# Mutating a minibinder against a universal stress protein

The target was a universal stress protein from Planctomycetota, possibly a single domain of it.

Target sequence: MFQILRILYATDFSSYSNQAYFHAVAIAERTGAELVICHVYQPKQGRDSEYWREQLEQIRPNNAAIPIQHVLLEGDPADEIVRYATEANMNMLVIGTHGRSGVDRLMMGSVAERILRDSPCSVLVVKLPKGVSTPIRTQRETATAH

Starting binder sequence: QKLSEAYLFLKTKDGGSFKIRFKEDQSFKEQKRIAKKIKKKAKKALKKSDGDEKILLEVLLEFIDDIEEELDELEKQ

All structures and effects described here come from computer prediction, not measurement, and real binding may differ.

## 1. K13H

The binder's loop residue K13, which made a backbone hydrogen bond to target S122, was mutated to histidine. Predicted affinity increased, and this candidate became the current lead. H13 kept the bond and also packed against target F2, so its flat ring probably offered that phenylalanine a better surface than flexible lysine had.

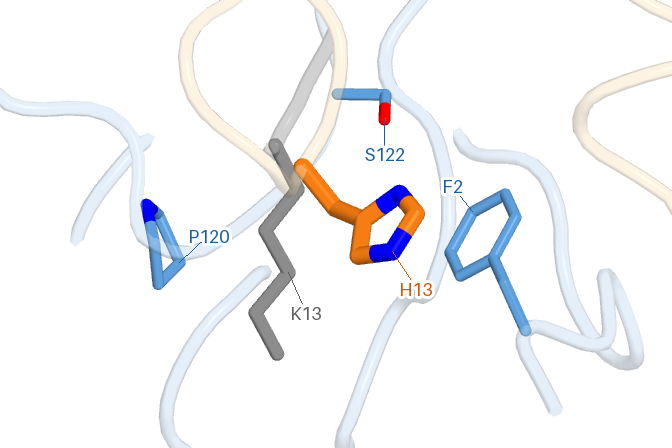
K13H near target F2, P120 and S122, with the old side chain gray, the new one orange and target residues blue. Each close-up shows one of several predicted models, with close polar atoms joined by dashes; the description keeps to bonds found in a majority of the models.

## 2. L10F and D52H

L10, in the binder's first strand, rested on target L124. D52, in its second helix, touched target F2, Q3, I4 and T31 and hydrogen-bonded to the backbones of F2 and I4. Mutating both brought a predicted loss, so neither was kept. F10 additionally reached target M92, while H52 lost the bond to F2. Either ring may have been too bulky.

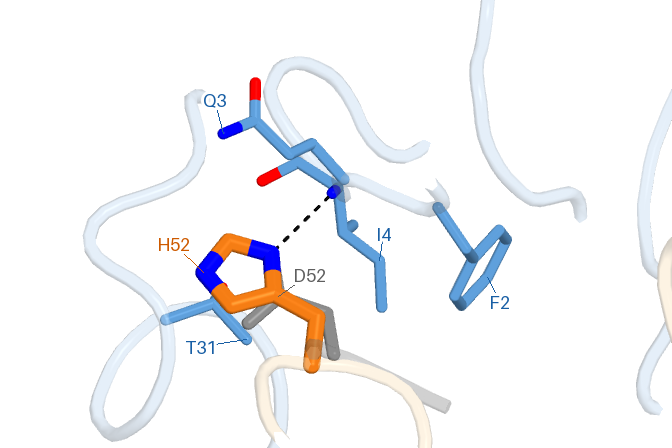
D52H beside target F2, Q3, I4 and T31.

## 3. L8M

Methionine replaced the binder's strand residue L8, which only grazed target L124, V125 and V126. Predicted affinity held steady, and the current lead stayed. M8 packed on L124, but the binder's E62 and D66 lost their polar links to target R137, perhaps offsetting any benefit.

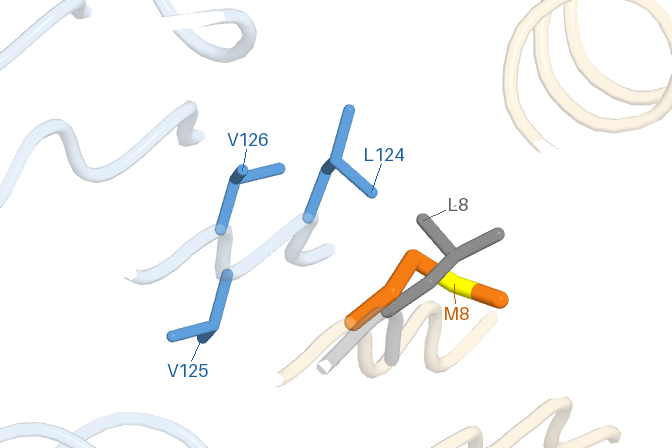
L8M against target L124, V125 and V126.

## 4. L8V

The same lightly engaged leucine was shortened to valine. This left predicted affinity essentially unchanged, and L8 was retained. V8 brushed target L124 and V125, and the links to target R137 again disappeared. Valine generally suits strands, and this position seemed tolerant of different hydrophobic shapes.

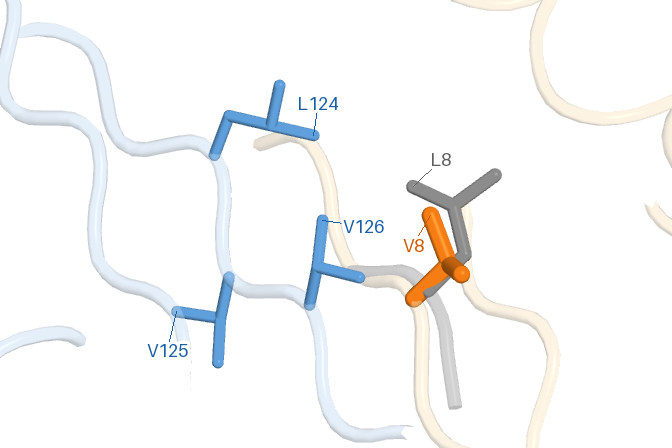
L8V alongside target L124, V125 and V126.

## 5. A6R

The binder's loop residue A6, in faint contact with target K127, L128 and P129, became arginine. No clear predicted gain or loss followed, and the mutation was dropped. R6 lay against L128 and P129, but the binder's L3 and E70 came away from target V132, and L3 also left P129. The long side chain apparently traded one set of contacts for another.

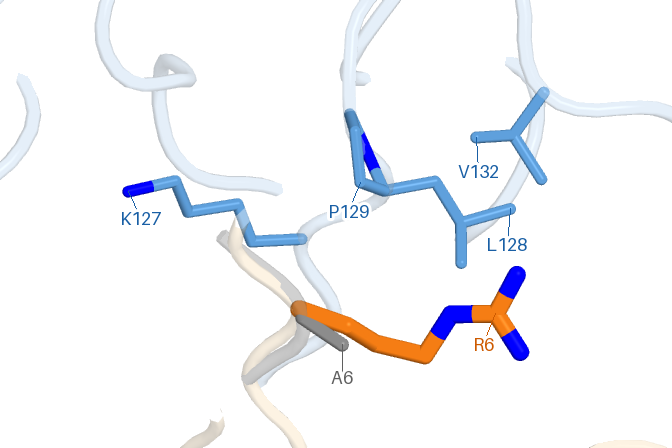
A6R near target K127, L128, P129 and V132.

## 6. D66T

On the binder's second helix, D66 packed against target P135 and R137 and formed a salt bridge with the latter. Threonine in its place gave about the same predicted affinity and was not adopted. T66 only skimmed target T134, suggesting that the salt bridge to the target's tail had contributed little.

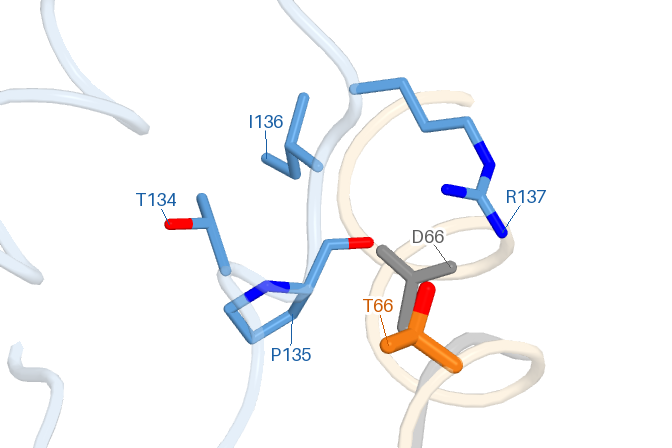
D66T by target T134, P135, I136 and R137.

## 7. L10Q and E58I

This candidate changed the binder's strand residue L10, which lay on target L124, and its helix residue E58, which hardly reached target R30. Predicted affinity decreased, and both mutations were discarded. Q10 gave up the L124 packing, I58 added nothing, and binder H13 lost its bond to target S122. A polar amide on a hydrophobic patch was a plausible cause, though neither mutation was tested alone.

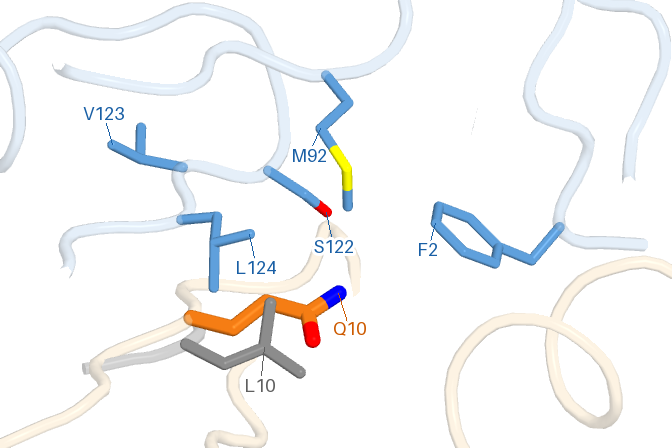
L10Q among target F2, M92, S122, V123 and L124.

## 8. L56A and E70Q

Two residues of the binder's second helix were mutated: L56, nestled against target I4, I27 and M92, and E70, which touched target V132. The result was a predicted loss, leaving the current lead in place. Q70 formed hydrogen bonds with target S133, but A56 scarcely reached I27 and M92. Emptying that hydrophobic site probably outweighed the new bonds, although the pair could not be separated.

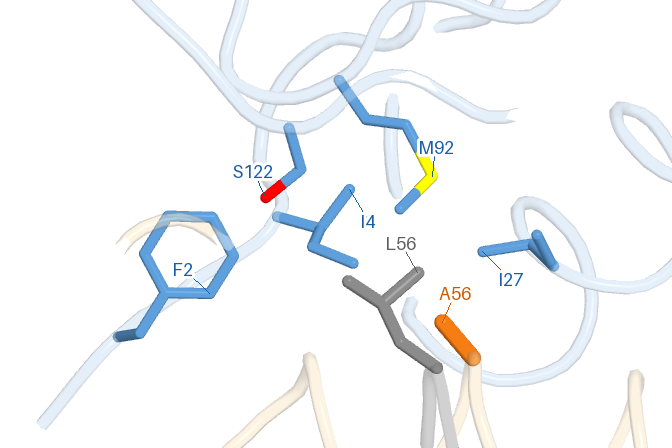
L56A facing target F2, I4, I27, M92 and S122.

## 9. D52E

Binder D52, hydrogen-bonded to the backbones of target F2 and I4 and packed against Q3 and T31 as well, was lengthened to glutamate. Predicted affinity fell sharply, so aspartate stayed. E52 still touched F2 and I4 but made neither bond. With the charge unchanged, the extra methylene likely spoiled a close fit against the target's N-terminus.

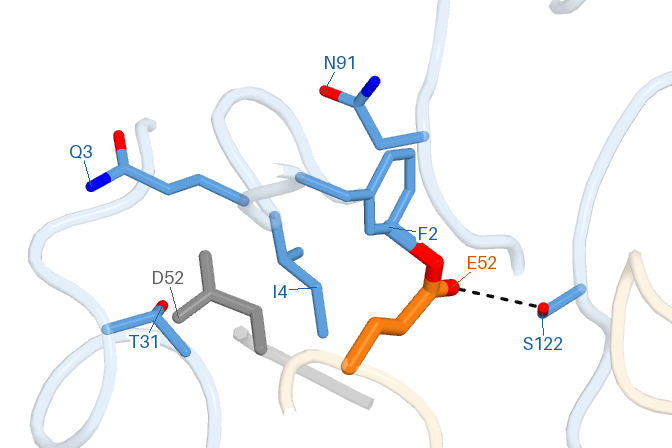
D52E with target F2, Q3, I4, T31, N91 and S122.

## 10. D52N

Asparagine was next placed at binder position 52, where aspartate held the target's F2 and I4 backbone. The candidate showed a predicted loss and was set aside. N52 packed on target Q3, I4 and T31 without either hydrogen bond. Its amide matches aspartate in size but is a weaker acceptor, which may have mattered in this lead.

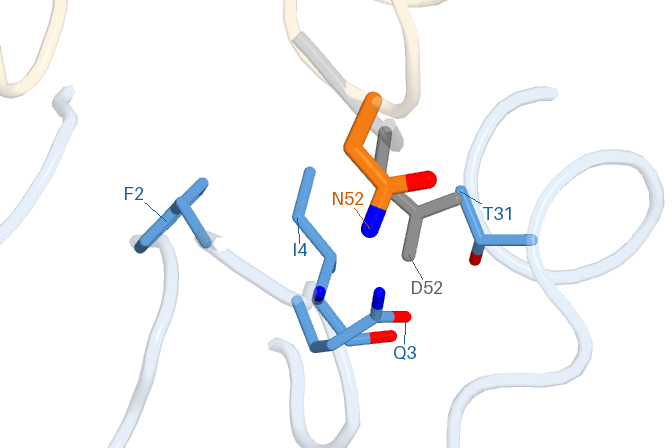
D52N next to target F2, Q3, I4 and T31.

## 11. L3M

Near the binder's N-terminus, loop residue L3 leaned on target P129 and V132. Swapping it for methionine made no real difference to predicted affinity, and leucine remained. M3 touched the same residues, so either hydrophobic side chain seemed able to cover this patch.

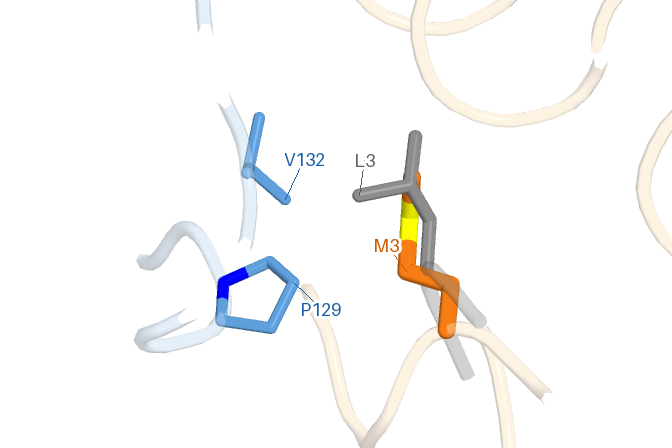
L3M against target P129 and V132.

## 12. F9W and H13W

Tryptophan replaced both binder F9, which packed on target L116 and paired its backbone with V125, and binder H13, which contacted target F2 and S122. Predicted affinity stayed level, and neither mutation was carried forward. Both tryptophans preserved their predecessors' contacts. The larger rings apparently fitted without finding new partners, though opposing effects could have cancelled.

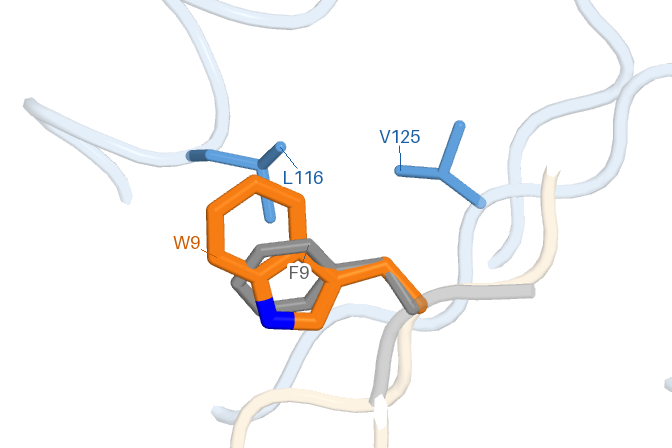
F9W beside target L116 and V125.

## 13. E5D

In the current lead, the binder's loop residue E5 was only loosely in touch with target K127 and P129. Shortening it to aspartate produced a predicted gain and a new lead. D5 formed a salt bridge with target R105 and a backbone hydrogen bond to K127. The shorter acid probably sat better among these basic residues. Binder E62 lost its bond to target R137, which thus appeared dispensable.

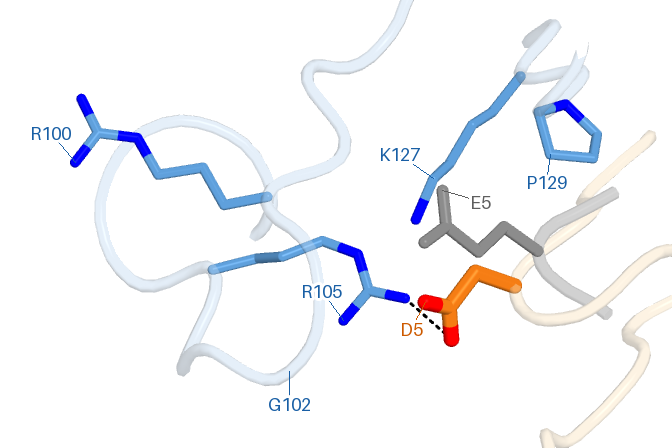
E5D near target R100, G102, R105, K127 and P129.

## 14. L60F and E69K

Neither L60 nor E69, both in the binder's second helix, had a steady target contact. With phenylalanine and lysine in their places, predicted affinity rose, and both mutations entered the current lead. F60 reached target L124, while K69 made no lasting contact. The ring's added hydrophobic packing was the likelier explanation, but the charge reversal could also have contributed.

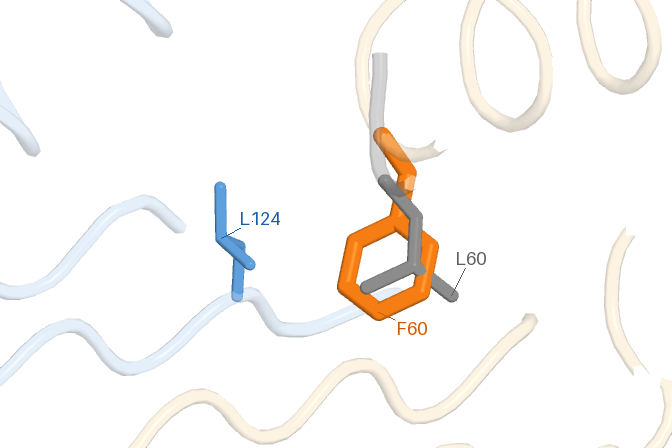
L60F with target L124.

## 15. D52N

Asparagine was tried again at binder position 52, where aspartate now touched target Q3, I4 and T31 and still bonded to the F2 and I4 backbone. This time predicted affinity hardly moved, and D52 was kept. N52 again lacked both bonds, but binder L56 gained contact with target I4, and binder F63 with A26 and L124. That repacking may have compensated, so the bonds' value seemed to depend on their surroundings.

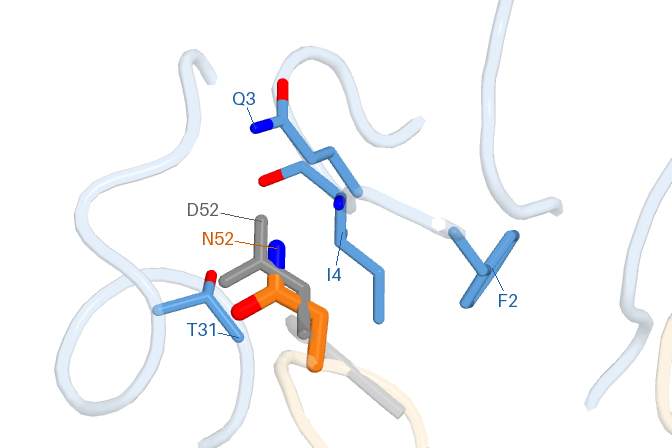
D52N near target F2, Q3, I4 and T31.

## 16. E53L

E53, on the binder's second helix, made only glancing contact with target F2 and was mutated to leucine. A predicted gain made this candidate the current lead. L53 packed on F2, and nearby contacts shifted, with binder L56 settling against target I4 and I27. A nonpolar side chain presumably suited the phenylalanine ring better than a carboxylate had.

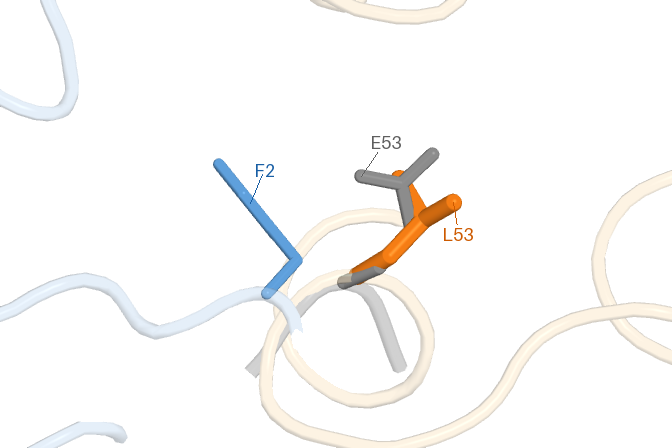
E53L beside target F2.

## 17. F63Y

The binder's helix residue F63 sat among target H23, A26, I27, L124 and P135. Adding a hydroxyl to make tyrosine caused a large predicted loss, and the mutation was rejected. Y63 kept H23 and P135 and reached V126, but left A26, I27 and L124. The mostly hydrophobic pocket probably could not accommodate the polar group, displacing the ring.

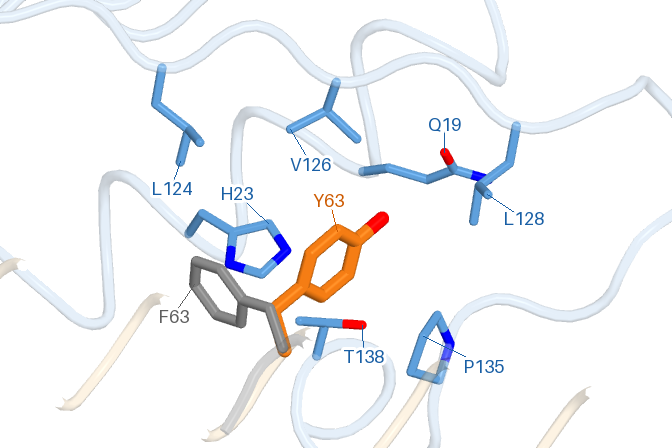
F63Y surrounded by target Q19, H23, L124, V126, L128, P135 and T138.

## 18. H13P

Proline was substituted for the binder's loop residue H13, which packed on target F2 and made a backbone hydrogen bond to S122. Predicted affinity decreased steeply, so histidine stayed. P13 still touched F2 but lost the bond that lysine, histidine and tryptophan had all made. Binder D52 and L53 also lost interactions with F2. Proline's rigid backbone, which has no amide hydrogen, likely disrupted this corner of the interface.

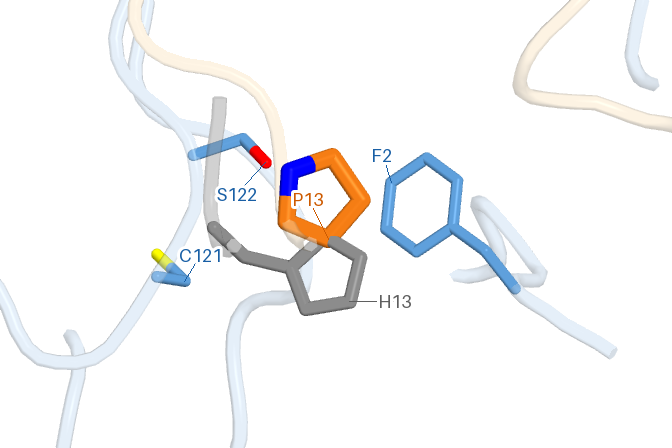
H13P near target F2, C121 and S122.

## 19. D52E

Glutamate was retested at binder position 52, where aspartate packed on target F2, Q3 and I4 and bonded to the F2 and I4 backbone. The outcome was a predicted loss, and the current lead stood. E52 retained the I4 bond but lost its hold on F2. The surviving bond may explain why the loss was milder than before, while the extra length again seemed a poor fit.

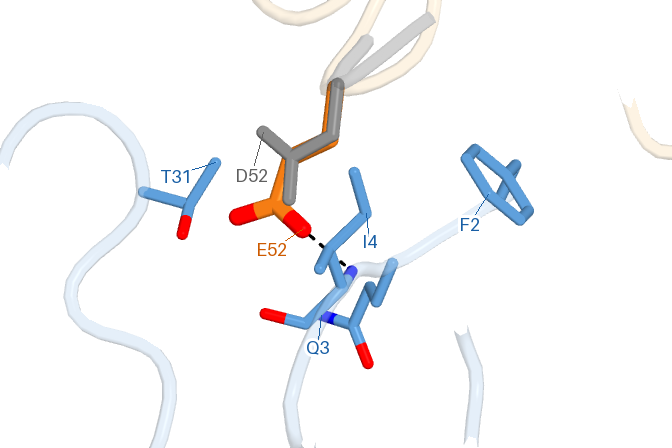
D52E against target F2, Q3, I4 and T31.

## What the target wants from a binder

The best design was candidate 16, which carried E5D, K13H, E53L, L60F and E69K. It showed a large predicted gain over the start, and its interface was modelled with confidence.

Final binder sequence: QKLSDAYLFLKTHDGGSFKIRFKEDQSFKEQKRIAKKIKKKAKKALKKSDGDLKILLEVFLEFIDDIEKELDELEKQ

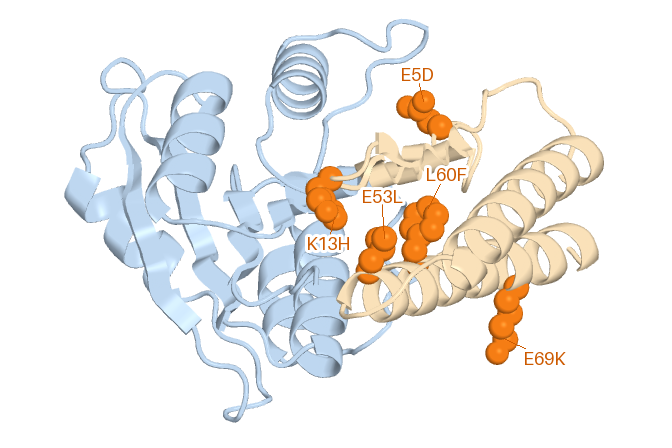
The final complex, with the target pale blue, the binder pale orange and side chains that differ from the start as orange spheres.

The predictions favored a binder strand paired with the target's strand, through backbone bonds from binder Y7, F9 and K11 to target K127, V125 and V123. Hydrophobic side chains at binder positions 8 to 10 covered target L116, L124 and V126. At binder position 13, they favored histidine, packed on target F2 with its backbone bonded to S122. At position 5, they preferred aspartate, whose salt bridge in the final model was with target K127 rather than R105.

Along the binder's second helix, the predictions favored a short acid at position 52 against the target's N-terminal backbone, leucine at 53 on target F2, and phenylalanine at 63 in the pocket around target A26, I27 and L124. Leucine at 56 and phenylalanine at 60 also appeared useful, though each was tested only in a pair. Binder I55, V59 and E62 met target R30, the last through a salt bridge.

The predictions disfavored proline at binder position 13, glutamate at 52 and tyrosine at 63 and, less certainly, a polar residue at 10 or a small one at 56. The changes tried at binder positions 3, 6 and 8 made little predicted difference, as did giving up contacts with target R137.